The target is a bacterial nucleoid-associated protein of the YbaB/EbfC family, and the binder is a nanobody. Every structure and every change in binding described here comes from computation, and none has been measured.

Target sequence: MGIFDKIKDINEMRKQAKQIEMTLATVSVSGSSSGSKIKITMDGNQKIQSVEVSPDIAGDKAEIARHIRSALEDLFKQHKKILQSKFGGMMQ

Starting nanobody: QVQLQESGGGLVQAGGSLRLSCAVSGITVSDAFMYWYRQAPGKQRELVAIILTNGDTHYADSAKGRFTISRDNTKNTVYLQMDNLKPEDTAVYYCNALYKLRSYWGQGTQVTVSS

Structure prediction before any mutation:
Amino acid sequence: MGIFDKIKDINEMRKQAKQIEMTLATVSVSGSSSGSKIKITMDGNQKIQSVEVSPDIAGDKAEIARHIRSALEDLFKQHKKILQSKFGGMMQ
Amino acid sequence: QVQLQESGGGLVQAGGSLRLSCAVSGITVSDAFMYWYRQAPGKQRELVAIILTNGDTHYADSAKGRFTISRDNTKNTVYLQMDNLKPEDTAVYYCNALYKLRSYWGQGTQVTVSS
Repeated sequence: MGIFDKIKDINEMRKQAKQIEMTLATVSVSGSSSGSKIKITMDGNQKIQSVEVSPDIAGDKAEIARHIRSALEDLFKQHKKILQSKFGGMMQ
Repeated sequence: QVQLQESGGGLVQAGGSLRLSCAVSGITVSDAFMYWYRQAPGKQRELVAIILTNGDTHYADSAKGRFTISRDNTKNTVYLQMDNLKPEDTAVYYCNALYKLRSYWGQGTQVTVSS
């Protein structure tokens, strides 16, 4: 493979990556803590869009931190599911 | 063996409507992200509309309120309904599929909007 062919292949990969990034920006993903005390929303590129805190959230710092961790774990679980369902064939 | 074939382009007066079709073979349209792009002479190709695998749609600002992307899974076809056309909508319109990290393009259909 010559240098020209490698440059052409890199350019095609960049165009495809940009298209995938643009498409992922249109996808919305949310994760929630137990009892929906905290809800975090991001786009498909994992850019955080919002954080919603329930008005009835209570507890000390450790309990609130557990809600945050739980919401984030759910968020990334949902993100993985959306990638598999919408992009699963694309990854293979 | 994936093939995308656009049709429905032509000459139309400003304020008129056209419906573009993209017949797809080799993949199922509901398994792909489907796009309409357009390119006017001397300009960069630009996004017009997206329909995702789940049916969600997104539009460029220039298309919002005037254009509608849709699909018919029984015909494996994607559509672009274009209403209230303006001379600046004159371009070659391309159907595009993103499937399994591969991008497939049709040959394009010319839309010309006269004032």

Residues are numbered sequentially along each chain, without an antibody numbering scheme. The nanobody lies across two stretches of the target, the helical run from Gln16 to Thr26 and the segment from Lys86 to Met91. In its CDR1, Phe33 touches both stretches and Tyr35 hydrogen bonds to target Thr23. In CDR2, Asn54 and His58 reach target Lys86 and Thr26. In CDR3, Asn96 and Ser103 hydrogen bond to target Gln19, while Leu98, Lys100 and Leu101 lie against Met90 or Met91. Framework Leu47 rests on target Met22.

Does Y35E, in CDR1, strengthen the nanobody's hold on the target? No, predicted binding gets weaker. Tyr35 lies against target Gln19 and Met22 as well as bonding to Thr23. With glutamate, the complex can no longer be placed reliably, so we can only infer that a shorter, charged side chain substitutes poorly for the ring.

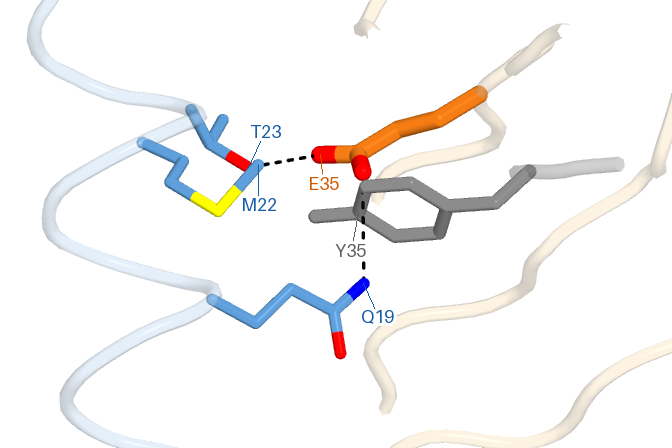
Y35E beside target Gln19, Met22 and Thr23, with the old side chain gray, the new one orange and target residues blue. Throughout, dashed lines are the polar contacts of just the one model drawn; a bond that most other predictions lack is treated as absent in the text.

With F33Y, also in CDR1, would you expect a stronger or a weaker binder? Weaker, by the prediction. Phe33 sits among target Thr23, Lys86, Phe87 and Met90, and tyrosine yields no dependable arrangement. Its extra hydroxyl may be hard to accommodate in this largely greasy patch.

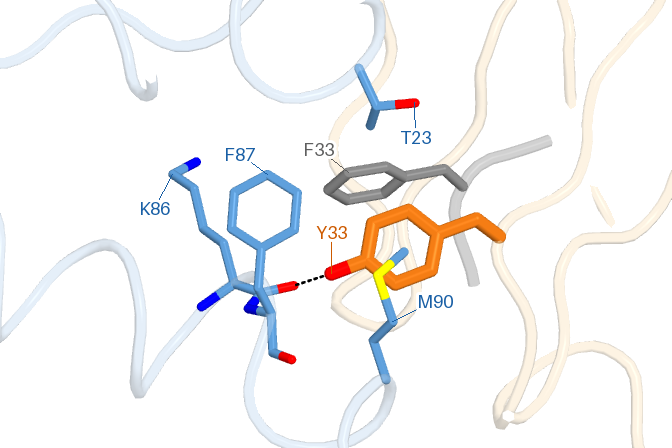
F33Y with target Thr23, Lys86, Phe87 and Met90.

Does H58L, in CDR2, give the target a stronger partner than the starting design? No, the model finds an equivalent one. Histidine touches target Thr26 and hydrogen bonds to its backbone, whereas leucine meets Val27. The binder shifts, gaining contacts with target Thr23, Ser85 and Phe87 while Tyr35 and Leu47 leave Met22. These changes may cancel, and His58 stays.

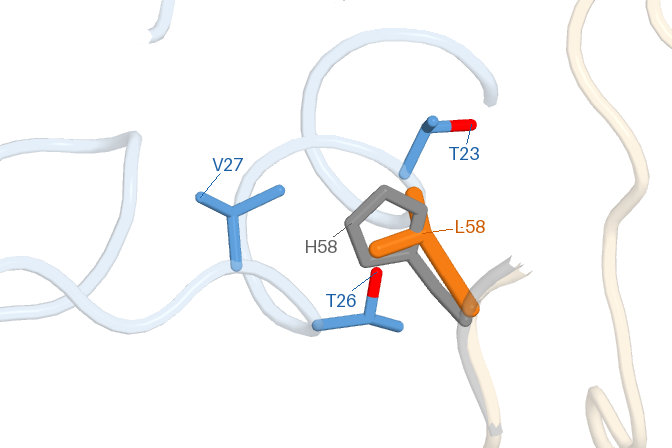
H58L with target Thr23, Thr26 and Val27, the old binder superimposed on the new pose.

Does S103E, in CDR3, leave binding intact? No, it is predicted to impair it. Serine hydrogen bonds to target Gln19, and with glutamate the model settles on no trustworthy pose. The longer, charged side chain may not fit so close to the helix.

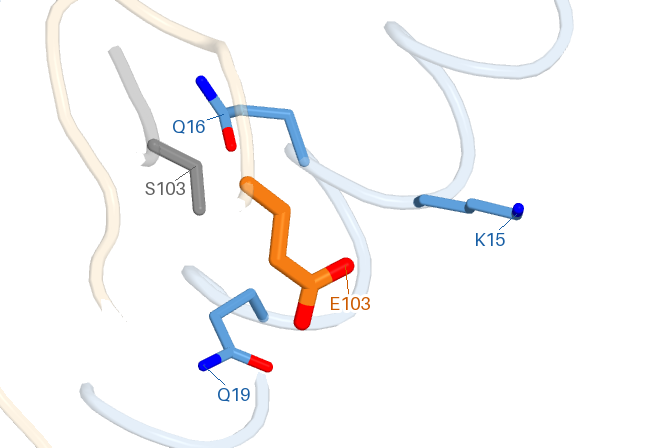
S103E with target Lys15, Gln16 and Gln19.

Does K100R, in CDR3, help or harm? Neither, really, in the computed result. Lysine rests against target Met90, and arginine only grazes it. Both are long and positive, and that contact seems to matter little, so we retain Lys100.

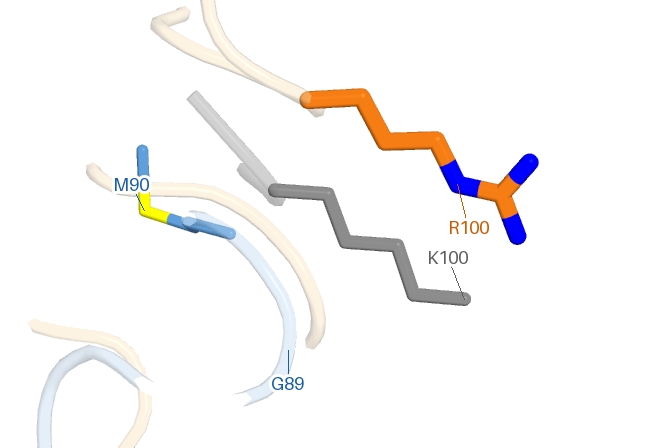
K100R with target Gly89 and Met90.

Would the N54D variant, in CDR2, lose grip on the target? No, its grip is predicted to tighten. Asparagine hydrogen bonds to target Lys86, and aspartate turns that into a salt bridge. Adding a complementary charge with almost no change of shape probably explains the gain. This becomes the best design so far, and we build on it.

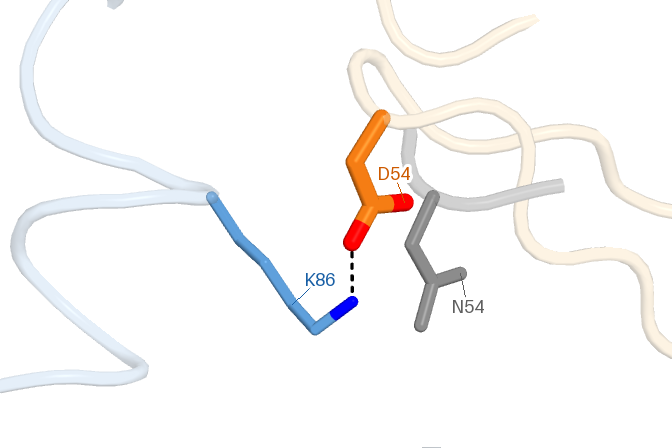
N54D with target Lys86.

Does H58T strengthen the hold of this new design? No, predicted binding stays roughly where it is. Threonine still touches target Thr26 but gives up histidine's bond to its backbone, while binder Leu98 gains contact with Gln19. That bond appears dispensable, and the mutation is set aside.

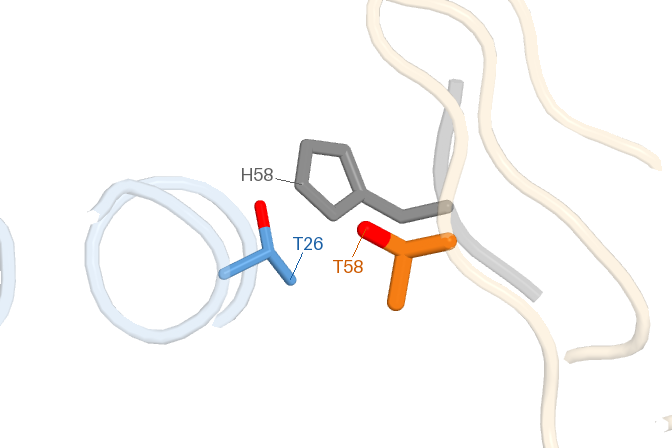
H58T with target Thr26.

Would you call the S103H design stronger or weaker? Much weaker, in the model. Histidine preserves serine's hydrogen bond to target Gln19, adds a bond to the Gln16 backbone, and presses against Lys15, Gln16 and Gln19. Elsewhere, binder Tyr37 bonds to Gln19 and Leu98 touches Ile20, while His58 loses its bond to Thr26. The contacts do not explain so large a drop, though together with glutamate the result suggests that position 103 needs to stay small.

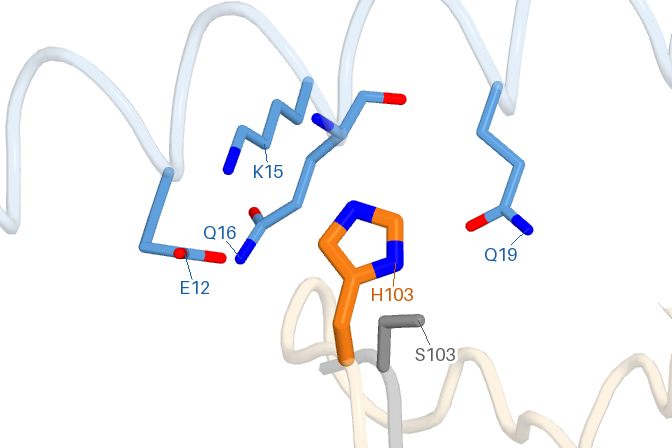
S103H with target Glu12, Lys15, Gln16 and Gln19.

Does L52F, in CDR2, give the target a stronger partner than the best design so far? Yes, a stronger one is predicted. Leucine touches only target Lys86, but phenylalanine also reaches Thr23 and Val27. The broader ring seems to fill the space between the two stretches, outweighing the loss of binder His58's bond to Thr26. Phe52 joins Asp54.

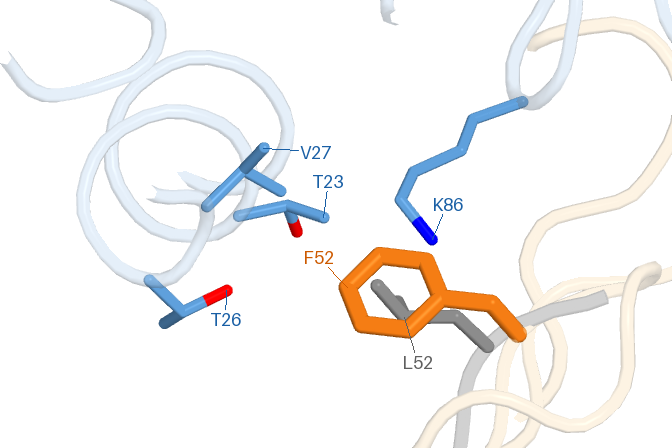
L52F with target Thr23, Thr26, Val27 and Lys86.

Does F33I leave binding intact? Yes, and it improves the predicted binding. Of phenylalanine's partners, target Thr23, Lys86, Phe87 and Met90, isoleucine retains only Phe87. Binder Ile50 and Leu101 also lose contact with Thr26 and Met91, respectively. However, Tyr35 now leans on Thr23, and binder Thr53 hydrogen bonds to the backbone of Ser85 and Lys86. A smaller nonpolar residue may let CDR2 settle closer, which would also fit the poorer result with tyrosine. Ile33 is carried forward.

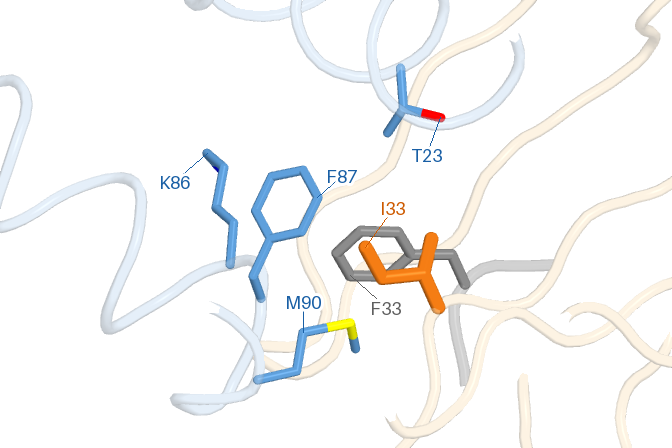
F33I with target Thr23, Lys86, Phe87 and Met90.

Does H58Y help or harm? Neither, as modelled. Histidine now simply rests on target Thr26, and tyrosine does the same. The larger ring finds no new partner, so His58 remains.

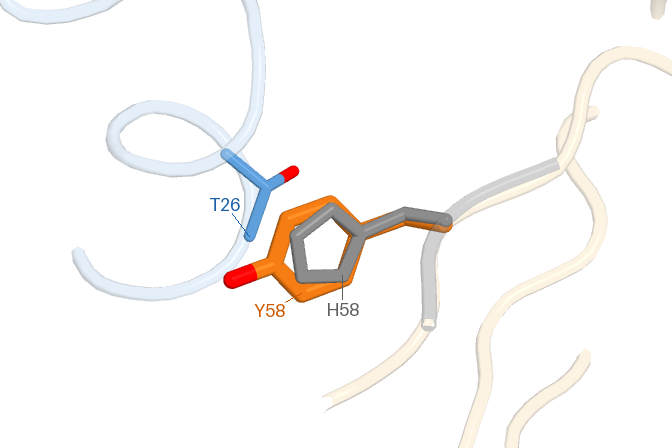
H58Y with target Thr26.

Would the Y35T variant lose grip? Yes, its grip is expected to loosen. Tyrosine covers target Gln19, Met22 and Thr23 and bonds to Thr23, while threonine makes no lasting contact. Binder Ile33 and Ile50 pick up Thr23 and Thr26, but Leu47 leaves Met22 and Phe52 leaves Thr23. As with glutamate, the likely problem is losing the ring's reach and surface.

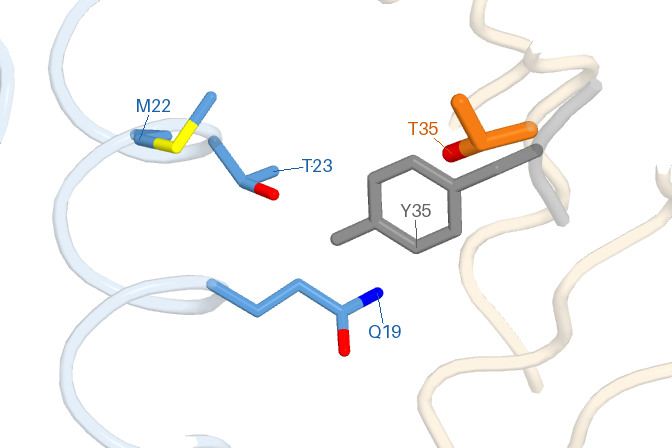
Y35T with target Gln19, Met22 and Thr23.

Does T53I, in CDR2, strengthen the hold? Yes, predicted binding strengthens. Threonine hydrogen bonds to the backbone of target Ser85, Lys86 and Gly88. Isoleucine gives up those side-chain bonds and the contact with Gly88, but keeps the main-chain bond to Lys86 and the packing against Lys86 and Phe87. Binder Ile33 also reaches Met90, and Ser103 touches Gln16. Nonpolar packing beside Phe87 is apparently worth more than the hydroxyl's bonds. Ile53 enters the best design so far.

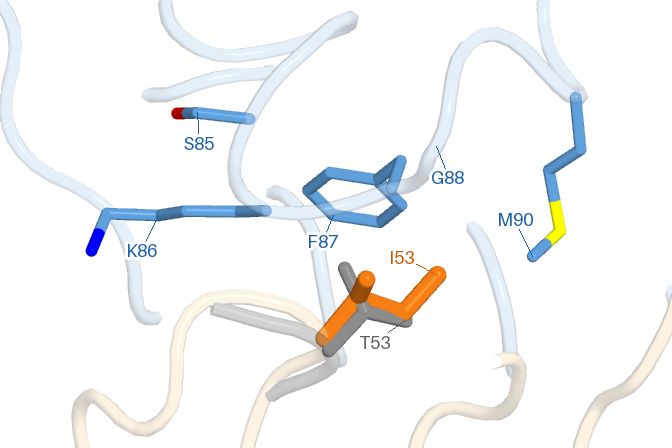
T53I with target Ser85, Lys86, Phe87, Gly88 and Met90.

With F52Y, would you expect a stronger or a weaker binder? Neither; the prediction is comparable to before. Tyrosine keeps target Val27 and Lys86 and adds a hydrogen bond to Thr26, but lets go of Thr23 and Phe87. Binder Ile50 gains Thr26, while Tyr37 loses its bond to Gln19 and Leu47 leaves Met22. Either ring seems to serve, and we stay with Phe52.

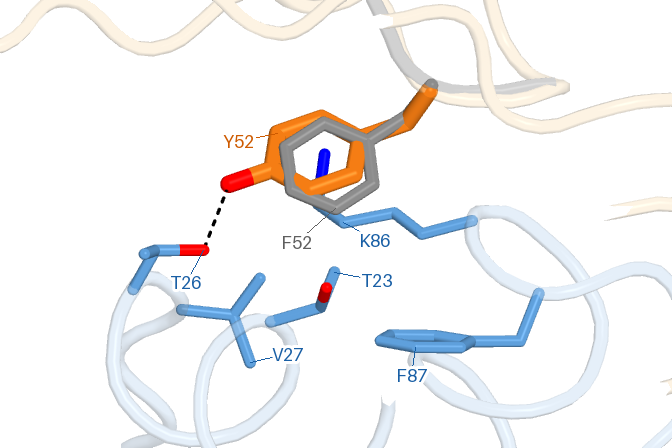
F52Y with target Thr23, Thr26, Val27, Lys86 and Phe87.

Does L98W, in CDR3, give the target a stronger partner? No, a weaker one is predicted. Leucine touches target Met90, and tryptophan reaches Ile20 as well. But binder Ile33 and Leu101 both lose Met90, and Ser103 no longer rests on Gln16. The bulky ring probably gains its contact at its neighbours' expense.

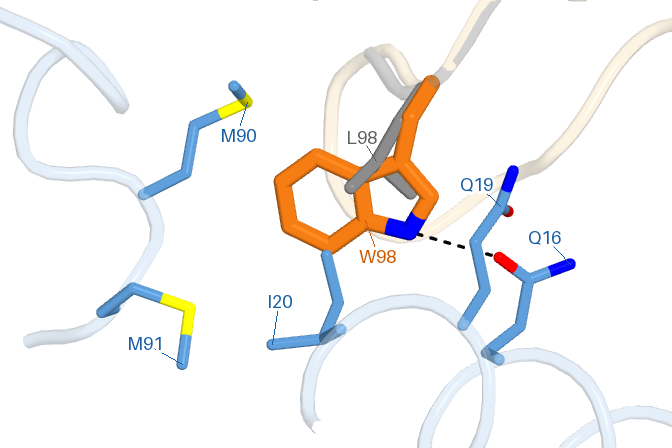
L98W with target Gln16, Gln19, Ile20, Met90 and Met91.

Does K100Q leave binding intact? Yes, computed binding is essentially untouched. Lysine by now only brushes target Met90, as does glutamine. Positive charge seems unimportant here, and Lys100 stays.

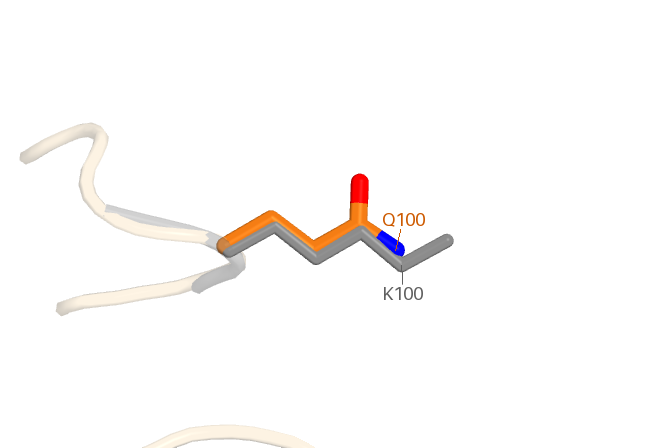
K100Q, with no target residue near enough to be drawn.

The best design overall combines F33I, L52F, T53I and N54D. It is predicted to bind far better than the starting nanobody, and its interface is modelled with confidence.

Final nanobody: QVQLQESGGGLVQAGGSLRLSCAVSGITVSDAIMYWYRQAPGKQRELVAIIFIDGDTHYADSAKGRFTISRDNTKNTVYLQMDNLKPEDTAVYYCNALYKLRSYWGQGTQVTVSS

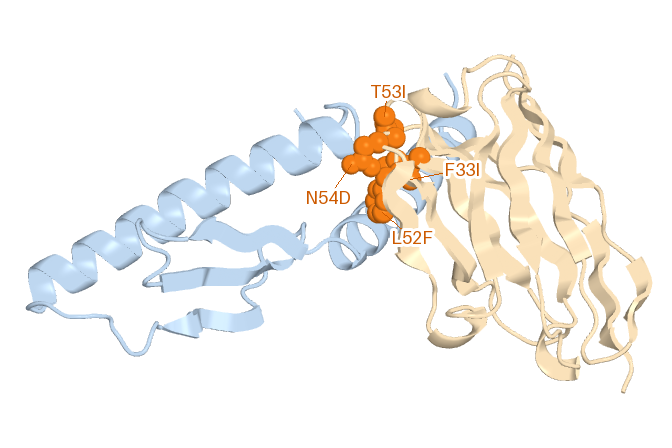
The whole final complex, with the target pale blue, the binder pale orange and the side chains that differ from the start as orange spheres.

What, then, does this target want from a binder? Around target Lys86 and Phe87, the predictions favor an aromatic ring at binder position 52, nonpolar isoleucines at 33 and 53, and a negative charge at 54. Binder Asp56 also forms a salt bridge with Lys86 in the final model. Along the helix, they favor Tyr35 against target Gln19 and Thr23, and a small serine at 103, which hydrogen bonds to Gln19 alongside binder Tyr37 and Asn96. At target Met90, they favor the moderate bulk of binder Leu98, with Leu101 beside it. Positions 58 and 100 tolerate every replacement tried but gain from none.

The predictions argue against shortening Tyr35, adding a hydroxyl to the ring at 33, or enlarging positions 98 and 103. They favor side chains that fit together with their neighbours, even when a bulkier one would touch more of the target.